Designing a minibinder against an Aliikangiella hydrolase

The target is a HAD-IA family hydrolase from Aliikangiella: MKLHNPYSFVIFDWDGTIMDSTDRIVNAMRKSAKNIGLTIPSESDVKGIIGLSMQACMDRLFPQADEEERAALLEEYRFQYVEGDNTPTPLFEGVIESLEWLKSHDILIAVATGKSRVGLERVLREVDLLNYFHSSICADEAAGKPHPEMVQRLMEGAGFKPLQTLVVGDSVHDLHMAKNAGVDAIGVTSGANQHHELDPLSPIAIFENVVELKPWLETRHS

The starting binder is a 64-residue miniprotein: MKAYEYKNFILILSKDGAFAFKELSGKLHELEVKGFRELMDIAEDFDEISPEEAEERMRRYGAA

Folding the sequences together gives this model.
């Protein structure tokens, strides 16, 4: 099908947009609580705090933990997430099909992520996508979100103008980055921020996840 | 207290919380570590360094 949409270049965030790290966070947190002798929170309780501040997370999950126990949990969580836990971080259901659709319609796709280059390459390798995206830019390579540099450099490298470029992300930082670069953005509620947090930044749409992009693009040219 | 580094990043985990810094244009800029998910964006691939080494790097870039 021939699309009559203006976007030729789509820049995705990774965590919470393409990759679902929810189960890894839950298991790392529960293992951490167990290992340092705190009450092990339920899976649902941990899922409920993923979008909250670190202080709010600690207060909600471990209200009786003192400062030393909270510090120990933080250190153990990092260890469990990085080394001690092997829970997969799969792509969100339907995302590969959505990305394939974009590529088949001559839309280039890229990644702008808060991960390091080493971190992005590791997760891309795990899902067999190492050379899949046209380009990517990582936190160790540019000014971090919400600074527009990541978007600006990706556009320059791919040869697209702001009006041809779309940012898709799950956080207010993604939407601010797009605004600062003069680029349209779509928010997704599959990650860090909820609809009511994304909406004030005036994205051109808000989806539950990336799979809604195809039908949305298809209806815009009718 | 534990400290970690990756290229121009420093991460500090302590009883006061998680603090991350990135060197940019010769200055050290504090990064927001909002929650547990965002912590791992920063920390996942860092190498541990001694607290003394972390303090020296922060002093070199003028961070307090």
């Amino acid at each position: 099908m021939k699309l009559h949409n203006p976007y030729s270049f789509v820049i995705f965030d990774w965590d919470g947009t393409i990759m679902d790290s929810t189960d890894r966070i839950v298991n790392a947190m529960r293992k951490s609580a167990k290992n340092i002798g705190l009450t092990i929170p339920s899976e649902s309780d941990v899922k409920g705090i993923i979008g909250l501040s670190m202080q709010a997370c600690m207060d909600r999950l471990f209200p009786q933990a003192d400062e030393e126990e909270r510090a120990a949990l933080l250190e153990e969580y990092r260890f469990q997430y990085v080394e001690g836990d092997n829970t997969p971080t799969p792509l969100f259901e339907g995302v590969i099909e959505s990305l394939e659709w974009l590529k088949s319609h001559d839309i280039l796709i890229a990644v702008a992520t808060g991960k390091s280059r080493v971190g992005l390459e590791r997760v891309l390798r795990e899902v067999d996508l190492l050379n899949y995206f046209h380009s990517s830019i990582c936190a160790d390579e540019a000014a971090g979100k919400p600074h527009p540099e990541m978007v600006q450099r990706l556009m320059e490298g791919a040869g697209f103008k702001p009006l041809q470029t779309l940012v898709v992300g799950d956080s207010v930082h993604d939407l601010h980055m797009a605004k600062n670069a003069g680029v349209d953005a779509i928010g997704v509620t599959s990650g860090a921020n909820q609809h009511h947090e994304l909406d004030p930044l005036s994205p051109i749409a808000i989806f539950e996840n990336v799979v809604e992009l195809k039908p949305w693009l298809e209806t815009r040219h009718s | 207290m534990k400290a970690y580094e990756y290229k121009n990043f420093i991460l500090i985990l302590s009883k006061d919380g998680a603090f991350a810094f990135k060197e940019l244009s010769g200055k050290l800029h504090e990064l927001e570590v909002k929650g547990f998910r965002e912590l791992m964006d920063i920390a996942e691939d860092f190498d541990e360094i001694s607290p003394e080494e972390a303090e020296e790097r922060m002093r070199r870039y003028g961070a307090a």

All structures and effects described here are a model's predictions, plausible but untested by experiment.

The first mutant is S14P+E32Q+R37L. Binder S14 and E32 only graze the target, whereas R37, on the first helix, lies against the target's I25 and G191 and forms a salt bridge with its D170. Following these edits, the target is predicted to be bound worse than by the reference, which for now is the starting design. No reliable pose emerges. Losing the salt bridge is a plausible cause, though the proline could also strain its loop.

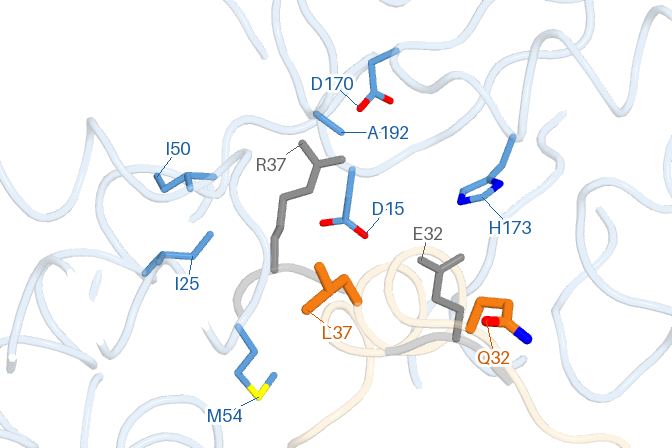
R37L and E32Q overlaid on the earlier pose near target D15, D170 and H173, with old side chains gray, new ones orange and target residues blue. Throughout, dashed lines are the polar contacts of just the one model drawn; the discussion ignores those that don't recur across predictions.

V33I alters a binder loop residue that brushes the target's M54. Its computed binding is on par with that of the reference, which stays. Binder R37 shifts toward the target's D13 and D15, but the isoleucine itself remains peripheral, so its extra methyl group probably has little to fill.

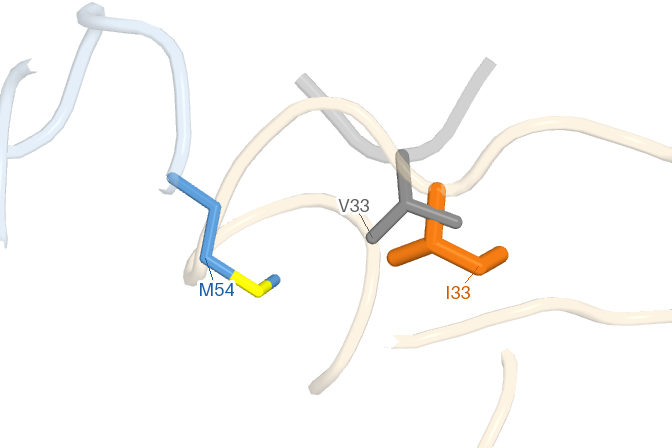
V33I beside target M54.

In M1R+L13I+F36A, binder M1 skims the target's E75, L13 rests on its L74, E75 and R78, and F36 sits among its M29, M54, C57, M58 and Y77. Set against the reference, this mutant is a weaker predicted binder. The model cannot place it confidently. Alanine would leave that hydrophobic pocket largely empty, although the other edits may contribute.

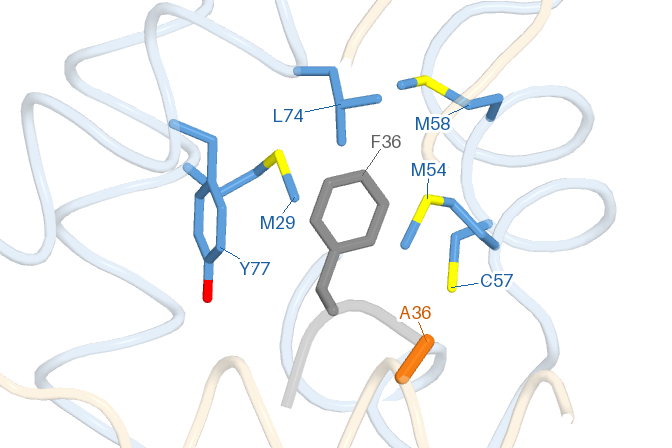
F36A overlaid on the earlier pose, among target M29, M54, C57, M58 and Y77.

Y4D replaces a tyrosine on the binder's first strand that lies against the target's R78. After this edit, the target is expected to be bound less well than by the reference, and no pose is dependable. Aspartate might seem a natural partner for arginine, but the broad aromatic face probably matters more here.

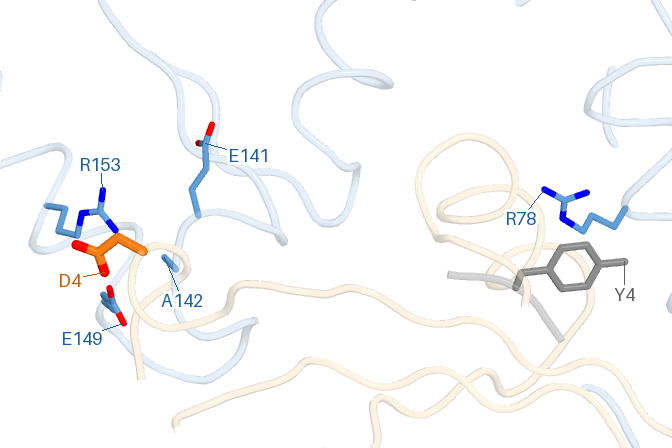
Y4D overlaid on the earlier pose, with target R78, E141 and E149.

A18M lengthens a residue on the binder's third strand that touches the target's M54. Modelled binding is weaker than the reference's, and the placement is uncertain. Since even alanine reaches the target, methionine may simply be too long.

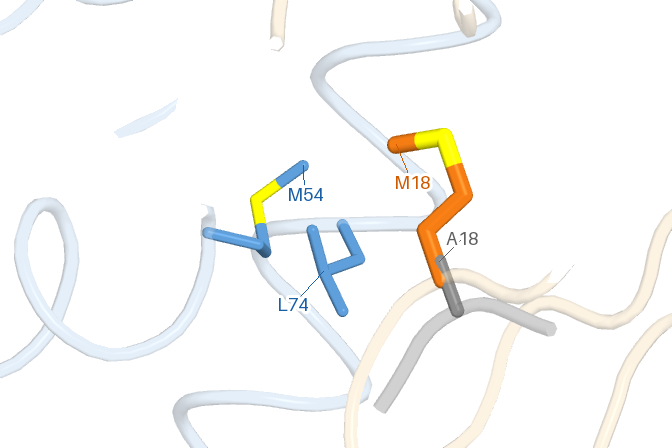
A18M near target M54 and L74.

F36M+F46Y changes the binder's pocket-filling phenylalanine and a loop residue whose backbone hydrogen-bonds to the target's R78. This mutant is a stronger predicted binder and becomes the reference. M36 keeps most of the pocket, trades the target's M58 for L74 and adds a backbone hydrogen bond to its Y77, while Y46 retains the bond to R78. A flexible methionine may settle in comfortably, but neither edit can be credited separately.

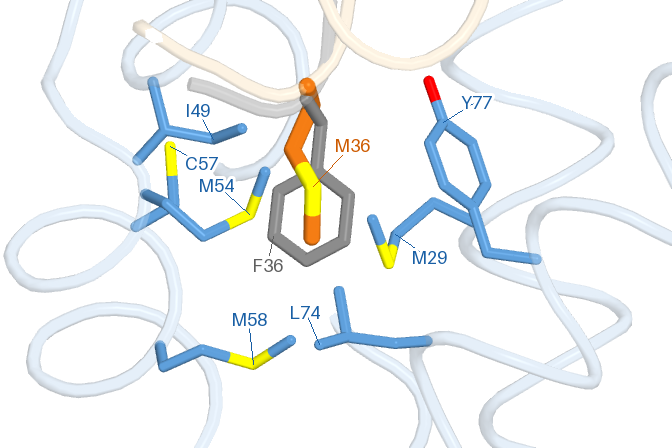
F36M among target M29, M54, C57, L74 and Y77.

E44D shortens a binder helix residue that leans on the target's Y81 and forms salt bridges with its K115 and R122. With this edit, predicted binding falls below that of the reference. No trustworthy pose is found. The charge is unchanged, so the likely problem is reach, perhaps compounded by aspartate's poorer fit in helices.

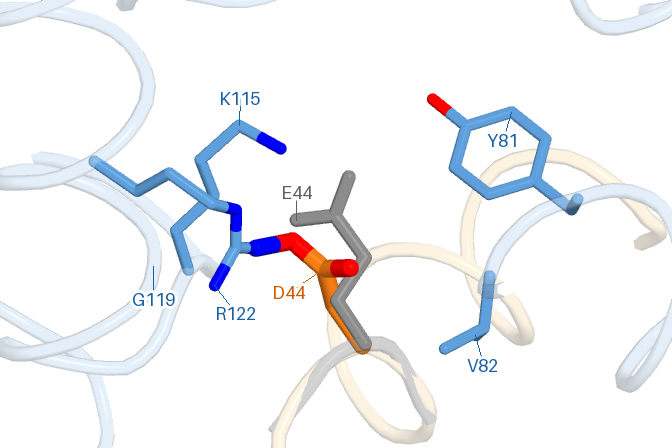
E44D with target Y81, K115 and R122.

In F9Y+K34E, binder F9 contacts the target's D140, while K34 lies along its H173 and makes a backbone-to-backbone hydrogen bond with its M54. Computed binding is far weaker than the reference's, with no settled pose. Reversing a charge near the target's acidic cluster could be costly, but this pair alone cannot apportion the blame.

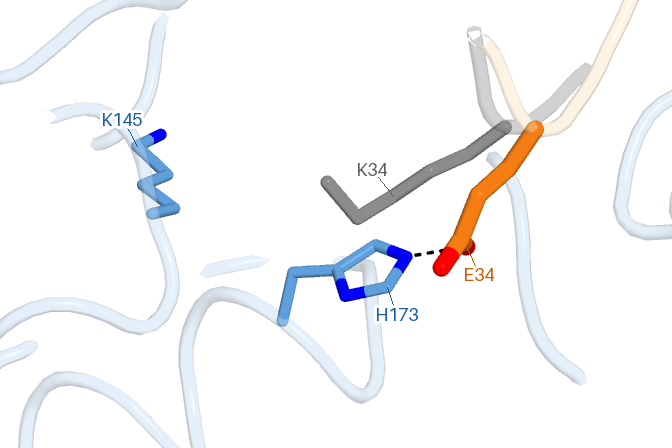
K34E near target K145 and H173.

K22I+G35L+A43D edits three binder positions: K22 just reaches the target's A139 and A142, G35 skirts its L52, S53 and M54, and A43 touches its R78 and hydrogen-bonds to it through the backbone. Beside the reference, this is a far weaker predicted binder, and its position is unresolved. Enlarging the glycine or alanine may crowd a close approach, though no edit is isolated.

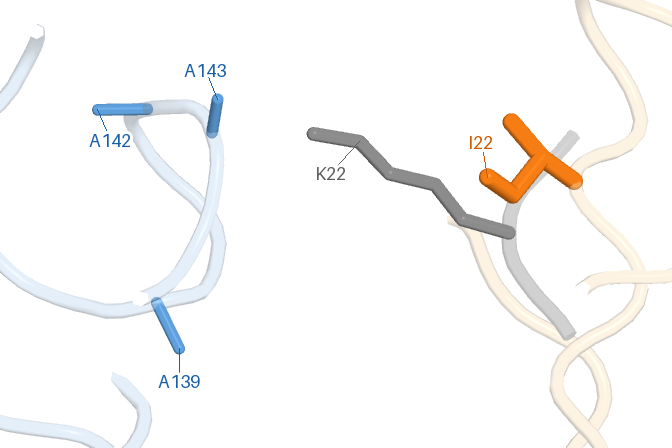
K22I overlaid on the earlier pose, beside target A139, A142 and A143.

D41E extends a binder helix residue that rests on the target's G114 and K115, forms a salt bridge with K115 and sits near the like-charged D15. Following this edit, the target is predicted to be bound better, and the mutant becomes the reference. E41 still rests on G114 and K115, but loses the salt bridge and approaches the target's D13 as well. These contacts do not explain the gain; glutamate's greater preference for helices might.

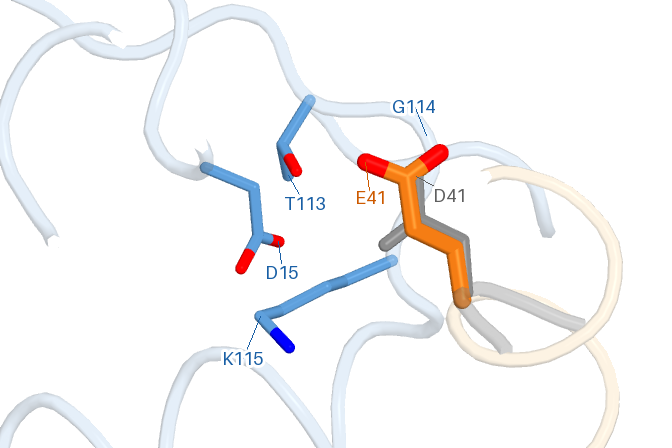
D41E with target D15, G114 and K115.

L31E+R37S pairs binder L31, on the fourth strand and without a persistent target contact, with R37, which now hydrogen-bonds to the backbone of the target's D15 as well as pairing with its D170. Expected binding is far weaker than the reference's, and no convincing pose appears. Serine has neither arginine's length nor its charge, making that edit the likelier cause.

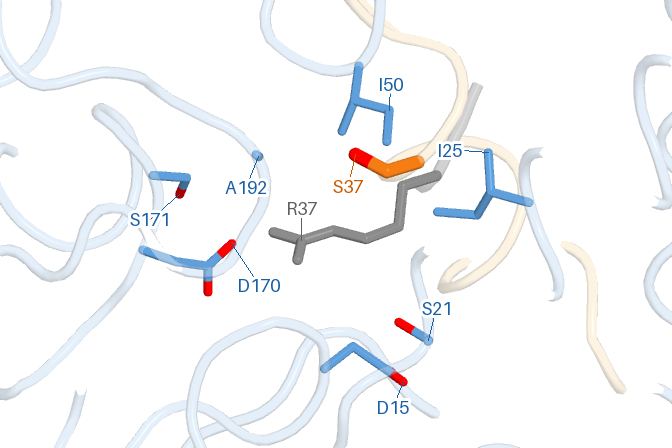
R37S with target D15, I25 and D170.

L24K+L31E+M36F changes two binder leucines that make no lasting target contact and returns phenylalanine to the pocket that M36 occupies. The mutant is a stronger modelled binder than the reference and replaces it. K24 stays clear of the target, E31 hydrogen-bonds to the backbone of its G144, and F36 regains its M58 while keeping L74 and the bond to Y77. Fuller packing and the new hydrogen bond may both help, but cannot be separated. Since L31E is tolerated here, R37S probably caused the preceding loss.

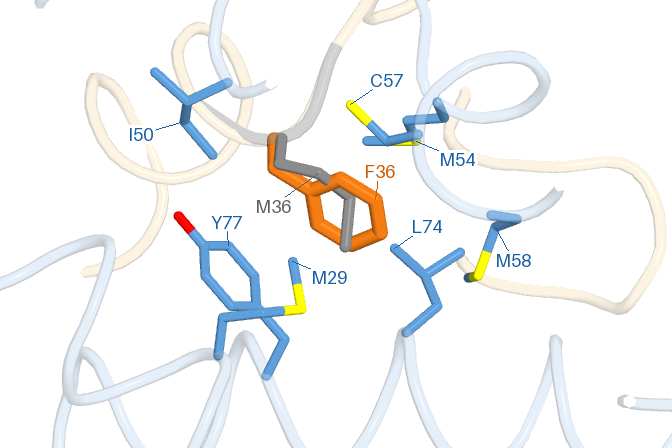
M36F among target M29, M54, C57, M58, L74 and Y77.

E41W puts tryptophan where the binder's glutamate lies against the target's G114 and K115, close to its D13 and D15. After this edit, predicted binding is far worse than the reference's, with no secure placement. Relieving charge repulsion might have helped, but the indole is probably too bulky for this polar space.

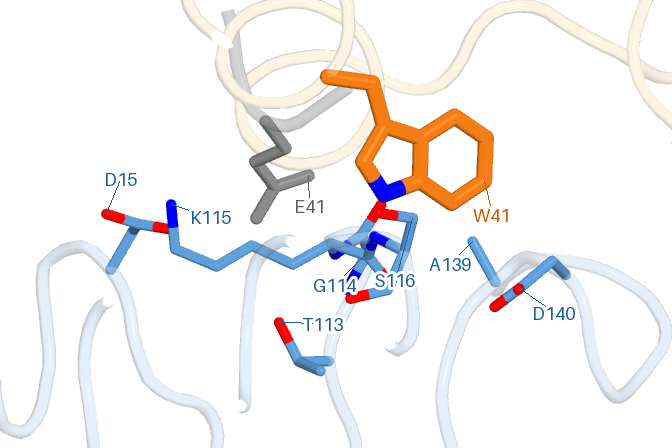
E41W overlaid on the earlier pose, with target D15, G114, K115 and S116.

K7Y+R37D+E41P alters that same glutamate along with binder K7, which pairs with the target's D140, and R37, which pairs with its D13 and D170. Computed binding is far weaker than that of the reference, and the model finds no firm pose. Each edit is suspect: tyrosine removes a salt bridge, aspartate faces other acids, and proline disrupts helices.

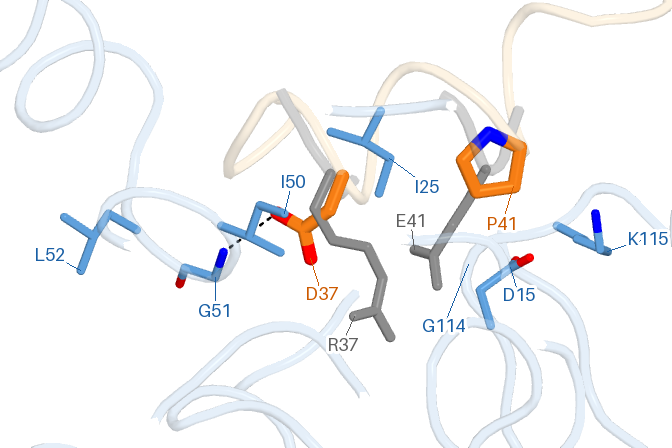
R37D and E41P near target D15, I25, G114 and K115.

F9Y, on its own, adds a hydroxyl to the ring on the binder's second strand that touches the target's D140. Against the reference, it is a weaker predicted binder. Y9 gains a hydrogen bond to the D140 backbone, but binder K22 and E31 lose theirs to the target's A142 and G144, suggesting that the hydroxyl displaces neighboring contacts. The larger loss with F9Y+K34E hints that K34E also hurts, although the reference was different then.

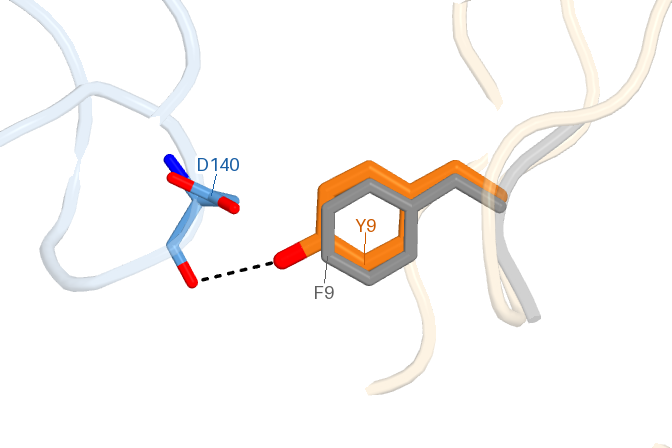
F9Y beside target D140.

The best design overall carries L24K+L31E+D41E+F46Y, has a confidently modelled interface and is predicted to bind far better than the start: MKAYEYKNFILILSKDGAFAFKEKSGKLHEEEVKGFRELMEIAEDYDEISPEEAEERMRRYGAA

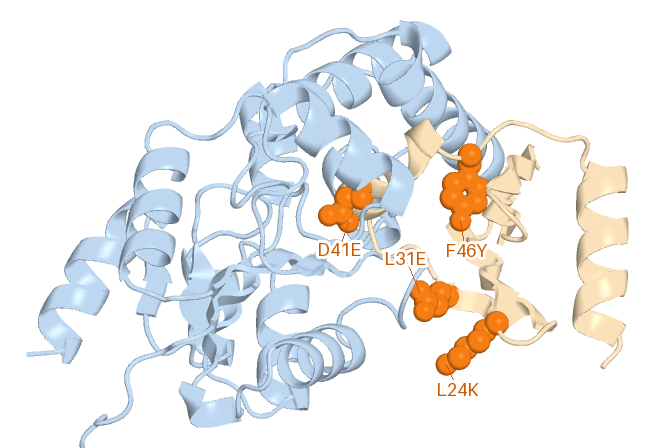
The final complex, with the target pale blue, the binder pale orange and side chains that differ from the start as orange spheres.

The predictions favor a binder whose first helix serves both a hydrophobic pocket and a charged cleft. Binder position 36 wants a large nonpolar side chain, phenylalanine or methionine, against the target's M29, M54, C57 and Y77. Position 37 favors arginine facing the target's D13, D15 and D170; every mutant replacing it scores as a weaker predicted binder, though always with other edits. Position 44 favors glutamate long enough to reach the target's R122, and position 41 prefers glutamate to aspartate or tryptophan.

Around that helix, the predictions favor binder Y4 on the target's R78, a small residue at binder position 18 beside the target's M54, and binder F9 at the target's D140. Binder K7, E31, K34 and Y46 are worth keeping on less direct evidence. Avoid adding bulk at close contacts, shortening salt-bridging side chains, placing an acid at position 37, and assuming that a new hydrogen bond is a net gain.